The target was the C-terminal domain of a TonB protein from the Gram-negative bacterium Algoriphagus.

Target sequence: MTSCSNSGSSGSEEVFLLNQLDKQPEFEGGYEQFILYISEEVKKAPEGTFDGIEDKVFIDFIIDKEGSVSHVSLKNPLPSGAAKELKSILEKCPAWAPGQMNGKPVASFQTLPIKF

Starting minibinder: SKLTIEEIYKLLSDNRPVEWLKEQLGVLIERIENAKTEEERKRAERQAEGFIEWVEKIFKALLEQQ

Folding the sequences together gives this model.
């Protein structure tokens, strides 16, 4: 049973899985614009920070009901400097259109590939 | 044109957390198969279609990346 509590014994916001959503979250302009945003922000990082990173990186994160990204976790090992910069870039990204259930925005857990 | 489910499954297999995404699709398929009412089945079908379209958009974007 999903952890949707109405008693207040858990004060945390309910986070939905991809299979529970009626509509998946979307970045304005599509996933291409999300990848472009990341690529442009990576170029602003200190020189050398992302050197040698050429494969896809899988990220876990939450998109809340306002579309903000949080709880970023990198699934691929990266050097600590790169990991820190990438987490910051993701946490500062423009708001997404949030996922929906029954026509209402909800927080959702995401696992997505990125490349830069 | 549109990617098939098999093609999407193969694209997901090239990426490390693909098992989790495959599991999400499996849950949706079972939800369709086990629905107790037509309303539940139709909703699960729409959820599956939305999930597949979402995966398709993501992986098309990655394939078309320069």
């Amino acid at each position: 049973m999903t952890s949707c509590s109405n008693s207040g014994s858990s004060g945390s916001e309910e986070v939905f899985l991809l299979n529970q959503l009626d509509k998946q979250p979307e970045f304005e302009g599509g996933y291409e614009q999300f990848i472009l945003y990341i690529s442009e922000e990576v170029k602003k990082a200190p020189e050398g920070t992302f050197d040698g990173i050429e494969d896809k990186v899988f990220i876990d994160f939450i998109i809340d009901k306002e579309g903000s990204v949080s709880h970023v976790s990198l699934k691929n090992p990266l050097p600590s400097g790169a990991a820190k910069e990438l987490k910051s870039i993701l946490e500062k990204c423009p708001a997404w259109a949030p996922g929906q259930m029954n026509g209402k925005p909800v927080a959702s857990f995401q696992t997505l590939p990125i490349k830069f | 044109s549109k990617l098939t489910i098999e093609e999407i499954y193969k694209l997901l297999s090239d990426n490390r957390p693909v098992e989790w995404l495959k599991e999400q699709l499996g849950v949706l398929i079972e939800r369709i198969e086990n629905a107790k009412t037509e309303e539940e089945r139709k909703r699960a079908e729409r959820q599956a279609e939305g999930f597949i379209e979402w995966v398709e958009k993501i992986f098309k974007a990655l394939l078309e990346q320069q």

All structures and effects on binding described here were computed, and none has been tested by experiment.

## Candidate 1: L21E/R43D/Q47N/W54S

In the starting binder, Leu21 grazed target Leu18 and Thr111, Arg43 and Gln47 bonded to target Asp22, and Trp54 lay against target Leu18, Gln24 and Leu112. Swapping all four brought a large predicted loss. No reliable complex emerged, although repulsion between the new Asp43 and target Asp22 was one plausible cause.

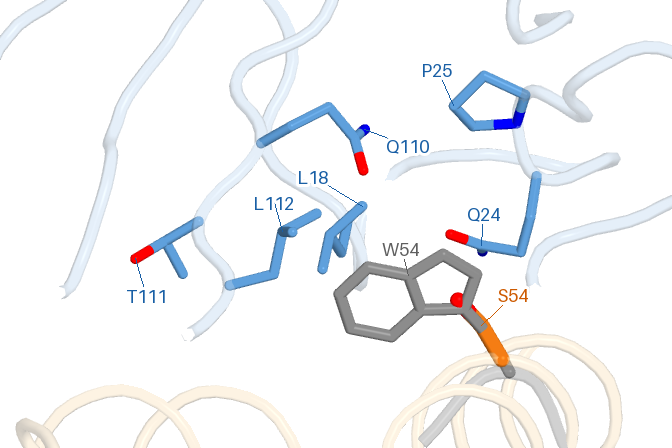
W54S near target Leu18, Gln24 and Leu112, with the old side chain gray, the new one orange and target residues blue. Here and below, any dashes link polar atoms that lie close in one sampled model; a bond that most other predictions lack is treated as absent in the text.

## Candidate 2: P17E/W54N

The binder's loop residue Pro17, which rested on target Phe58, was exchanged together with Trp54 in helix 3. The predicted effect was positive, making this the current lead. Glu17 still touched Phe58, while Asn54 gave up both target leucines but hydrogen-bonded to target Gln24. A small amide may have suited that polar neighbor, though neither swap was tested alone.

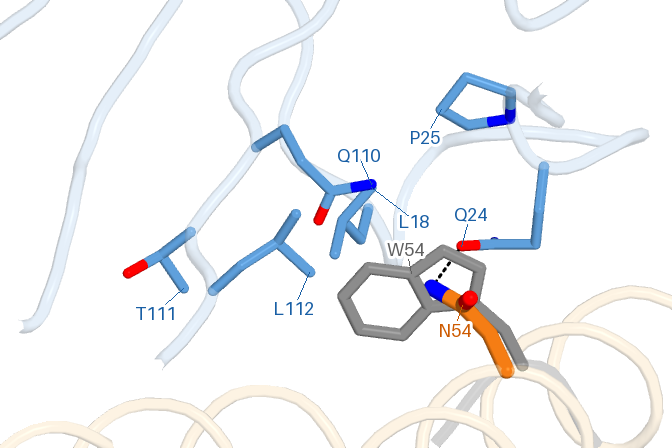
W54N beside target Leu18, Gln24 and Leu112.

## Candidate 3: N15Y/I58Q

Binder Asn15 only brushed target Lys56, whereas Ile58 sat against target Tyr31, Leu112 and Pro113. The pair was predicted to boost binding and was carried forward. Tyr15 leaned on target Lys56 and Phe58, and Gln58 lost Pro113, suggesting that the broad aromatic ring supplied the benefit.

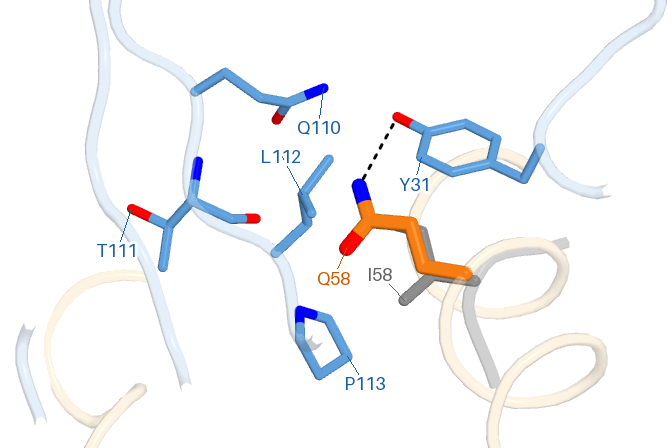
I58Q among target Tyr31, Leu112 and Pro113.

## Candidate 4: L21I/N54H

In the current lead, Leu21 of helix 2 contacted target Thr111, and Asn54 bonded to target Gln24. Replacing them was predicted to be strongly deleterious. Ile21 made no lasting contact, His54 touched Gln24 without the hydrogen bond, and binder Tyr15 lost its packing. Side-chain shape probably mattered at one or both sites.

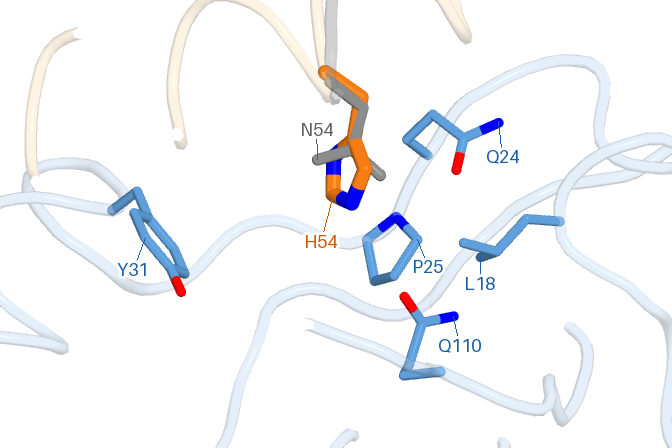
N54H near target Gln24 and Tyr31.

## Candidate 5: L28E/R31Y/F51L/Q58G

Binder Leu28, Arg31 and Phe51 all met target Asn19, while Gln58 touched target Tyr31 and Leu112. A large predicted loss followed these swaps, and the binder could not be placed with confidence. Glycine may have loosened helix 3, but its share could not be separated from the changes around Asn19.

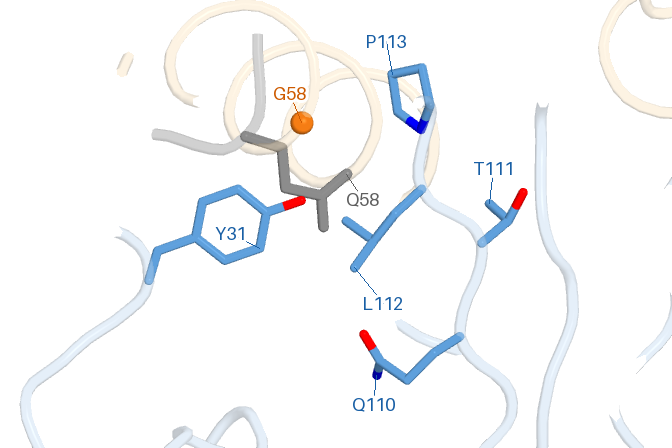
Q58G facing target Tyr31 and Leu112.

## Candidate 6: E17R/N54L

Binder Glu17 lay along target Phe58 and Lys75 and hydrogen-bonded to Asn76, as binder Asn54 did to target Gln24. The swaps were predicted to diminish binding sharply. Arg17 formed a salt bridge with target Asp60, but both hydrogen bonds vanished, as did the packing of binder Tyr15. The new charge pair apparently could not compensate.

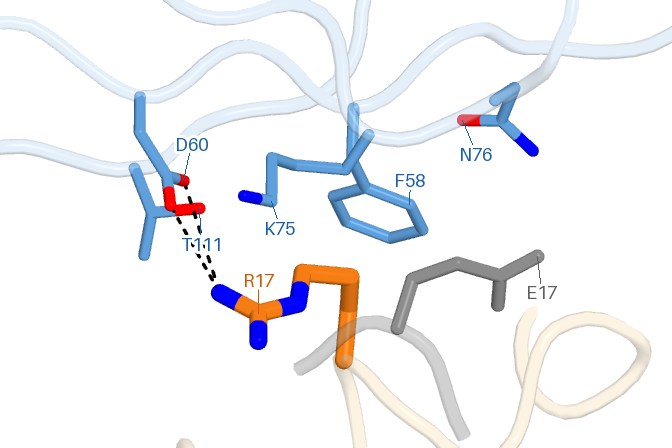
E17R near target Phe58, Asp60, Lys75 and Asn76.

## Candidate 7: L21I/F51Y

This candidate altered binder Leu21, on target Thr111, and binder Phe51, on target Leu18 and Asn19. Its predicted effect was negative. Tyr51 kept only Leu18, and Ile21 again lacked a stable partner, perhaps because isoleucine branches closer to the backbone than leucine does.

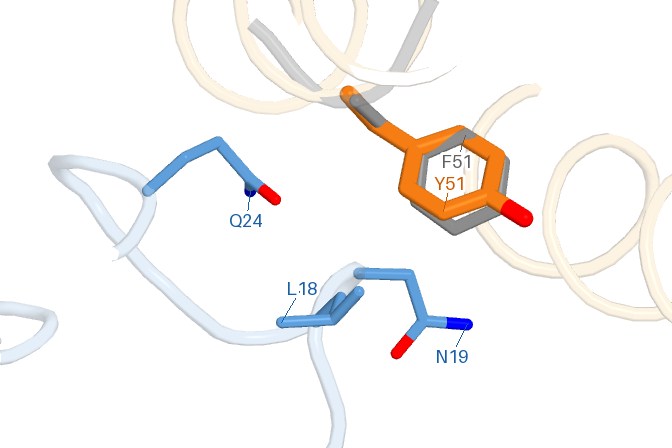
F51Y beside target Leu18 and Asn19.

## Candidate 8: Y15S/Q47M

Binder Tyr15 covered target Lys56 and Phe58, and binder Gln47 hydrogen-bonded to target Asp22. Exchanging both produced a large predicted loss. Ser15 seemed too short to reach the target, while Met47 settled against target Gln20 and Leu21 with no side-chain donor to offer Asp22.

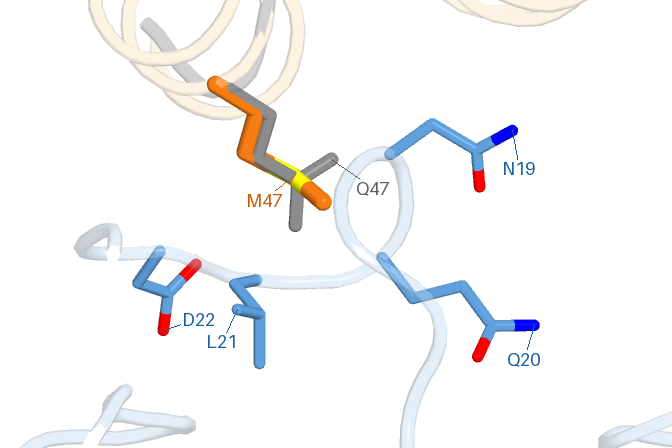
Q47M near target Gln20, Leu21 and Asp22.

## Candidate 9: Y15V/E17F

Both swaps fell in the binder loop, where Tyr15 and Glu17 shared target Phe58. They were predicted to be deleterious. Val15 held no consistent contact, and Phe17 retained Phe58 but lost target Lys75 and Asn76. A ring at position 17 thus appeared a poor substitute for the pairing of tyrosine and glutamate.

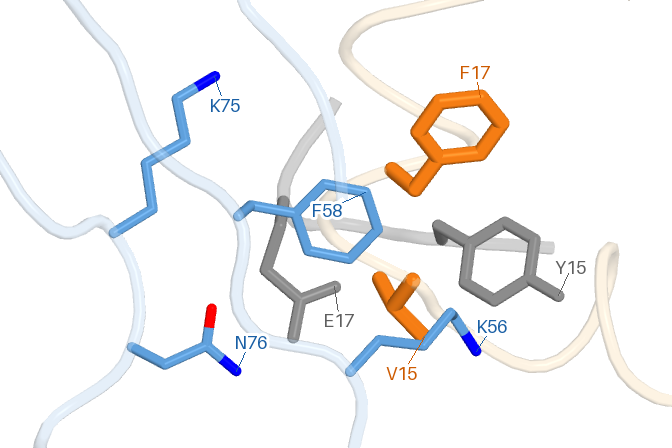
Y15V/E17F with target Lys56, Phe58, Lys75 and Asn76.

## Candidate 10: W20D/L62F

Binder Trp20 touched target Leu17, and Leu62, late in helix 3, met target Lys56, Pro113 and Lys115. The result was a predicted gain, and both swaps entered the current lead. Phe62 added target Ile114, probably by filling more of this surface. Asp20 formed a salt bridge with target Lys75 but sat near the like-charged Asp60, leaving its contribution uncertain.

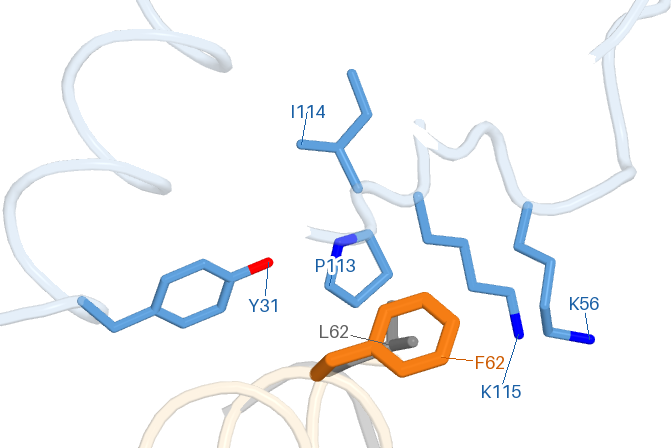
L62F against target Lys56, Pro113, Ile114 and Lys115.

## Candidate 11: V18A/D20M/K57R/Q58M

In the binder, Val18 touched target Phe58, Asp20 lay near target Asp60 and Lys75, Lys57 skimmed target Tyr31, and Gln58 met target Tyr31 and Leu112. Together the swaps were predicted to be beneficial, and all were retained.

Met58 extended its contacts to target Thr111 and Pro113, Arg57 rested on Tyr31, and binder Asn54 gained a hydrogen bond to that tyrosine. Ala18 kept Phe58, whereas Met20 hardly reached target Leu17. Flexible, nonpolar Met58 plausibly suited its largely hydrophobic surroundings, though relief of the repulsion at position 20 may also have helped.

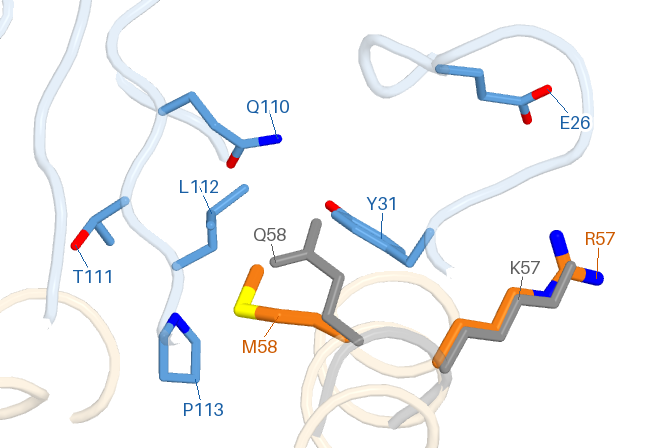
K57R/Q58M near target Tyr31, Thr111, Leu112 and Pro113.

## Candidate 12: M20T/R43N

Binder Met20 was marginal to the interface, while Arg43 made a salt bridge with target Asp22 and a hydrogen bond with Asn102. The predicted effect was strongly negative. Thr20 remained marginal, and Asn43 merely grazed target Tyr31, so losing the long, positively charged arginine was the likelier cause.

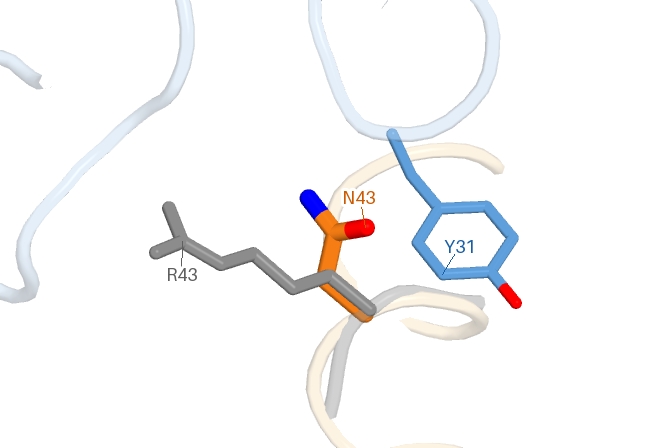
R43N near target Tyr31, with the old binder laid onto the new pose.

## Candidate 13: L21M/Q24F/Q47S/A61K

The binder's Gln24 hydrogen-bonded to the backbone of target Leu18 and Asn19. Its Leu21 met target Thr111, its Gln47 target Asp22, and its Ala61 target Tyr31 and Glu32. Changing all four was predicted to diminish binding greatly. Without a dependable model of the complex the cause stayed open, although a phenylalanine side chain cannot reproduce the hydrogen bonds of glutamine.

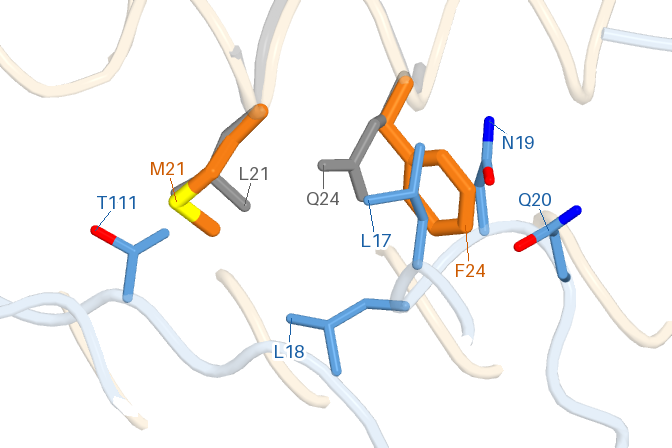
L21M/Q24F near target Leu18, Asn19 and Thr111, with the variant laid onto the earlier design's pose.

## Candidate 14: E17L/A18G/F51Y/F62V

By now binder Glu17 had a salt bridge to target Lys56. Binder Ala18 touched target Phe58, Phe51 met target Leu18 and Asn19, and Phe62 spanned target Lys56 and Pro113 through Lys115. The swaps gave a large predicted loss. Leu17 lost the polar bonds, Gly18 disengaged and Val62 reached only Pro113. Because Tyr51 kept its partners, the loop and position 62 seemed the likelier sources.

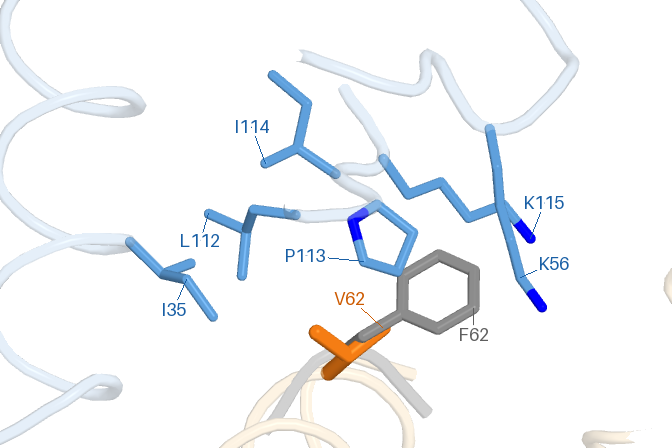
F62V beside target Lys56, Pro113, Ile114 and Lys115.

## Candidate 15: E23Q/L28S

In binder helix 2, Glu23 had no regular partner and Leu28 lay against target Asn19. The swaps were predicted to be roughly neutral and were not adopted. Gln23 stayed free and Ser28 scarcely met Asn19, implying that the leucine's packing contributed little.

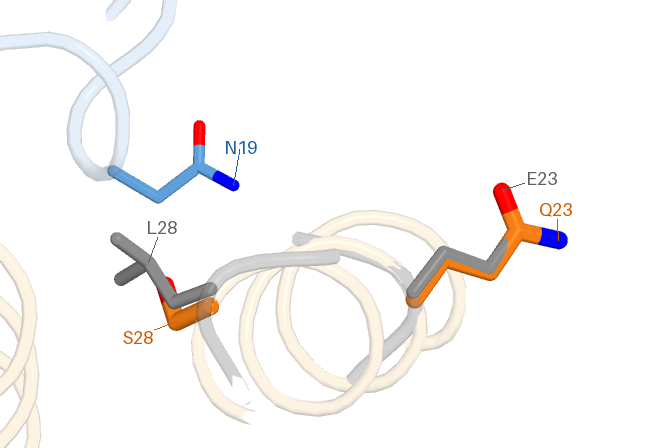
E23Q/L28S with target Asn19.

## Candidate 16: Y15E/R43W

Binder Tyr15 still rested on target Lys56 and Phe58, and Arg43 still engaged target Asp22 and Asn102. Their replacement was predicted to be highly deleterious. The binder shifted, with Trp43 against target Gly30, Tyr31 and Trp96, Glu15 unengaged, and Glu17 parted from target Lys56 and Asn76. The new aromatic packing apparently could not offset these losses.

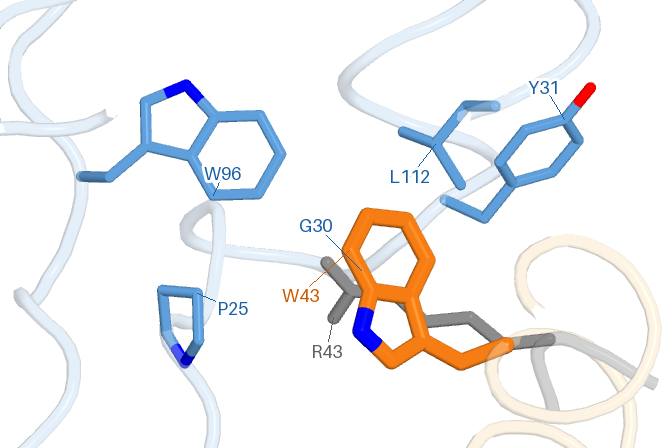
R43W near target Gly30, Tyr31 and Trp96, with the old binder laid onto the new pose.

## The resulting design

Candidate 11 was the best overall, with a confidently modeled interface and a large predicted gain over the start. It carried N15Y/P17E/V18A/W20M/W54N/K57R/I58M/L62F.

Final sequence: SKLTIEEIYKLLSDYREAEMLKEQLGVLIERIENAKTEEERKRAERQAEGFIENVERMFKAFLEQQ

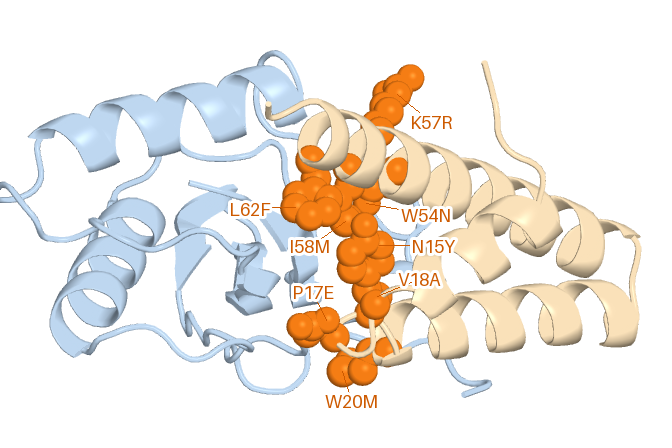
The final complex, with the target pale blue, the binder pale orange and side chains that differ from the start as orange spheres.

Because swaps always came in groups, preferences at single positions remained inferences. In the binder loop, the predictions favored an aromatic residue at 15 against target Lys56 and Phe58, and glutamate at 17 facing target Lys56, Lys75 and Asn76. Along the helices they favored well-matched polar groups: glutamine at 24 for the backbone of target Leu18 and Asn19, arginine at 43 and glutamine at 47 for target Asp22, and asparagine at 54 for target Gln24 and Tyr31. The preferred nonpolar packing came from binder Leu21 on target Thr111, Phe51 on target Leu18, and Met58 and Phe62 around target Pro113.

Binder positions 23 and 28 appeared tolerant. The predictions disfavored designs that put small or acidic residues at 15, isoleucine at 21, glycine at 58 or valine at 62, and those that gave up the polar bonds at 17, 24, 43, 47 or 54, even in exchange for new packing.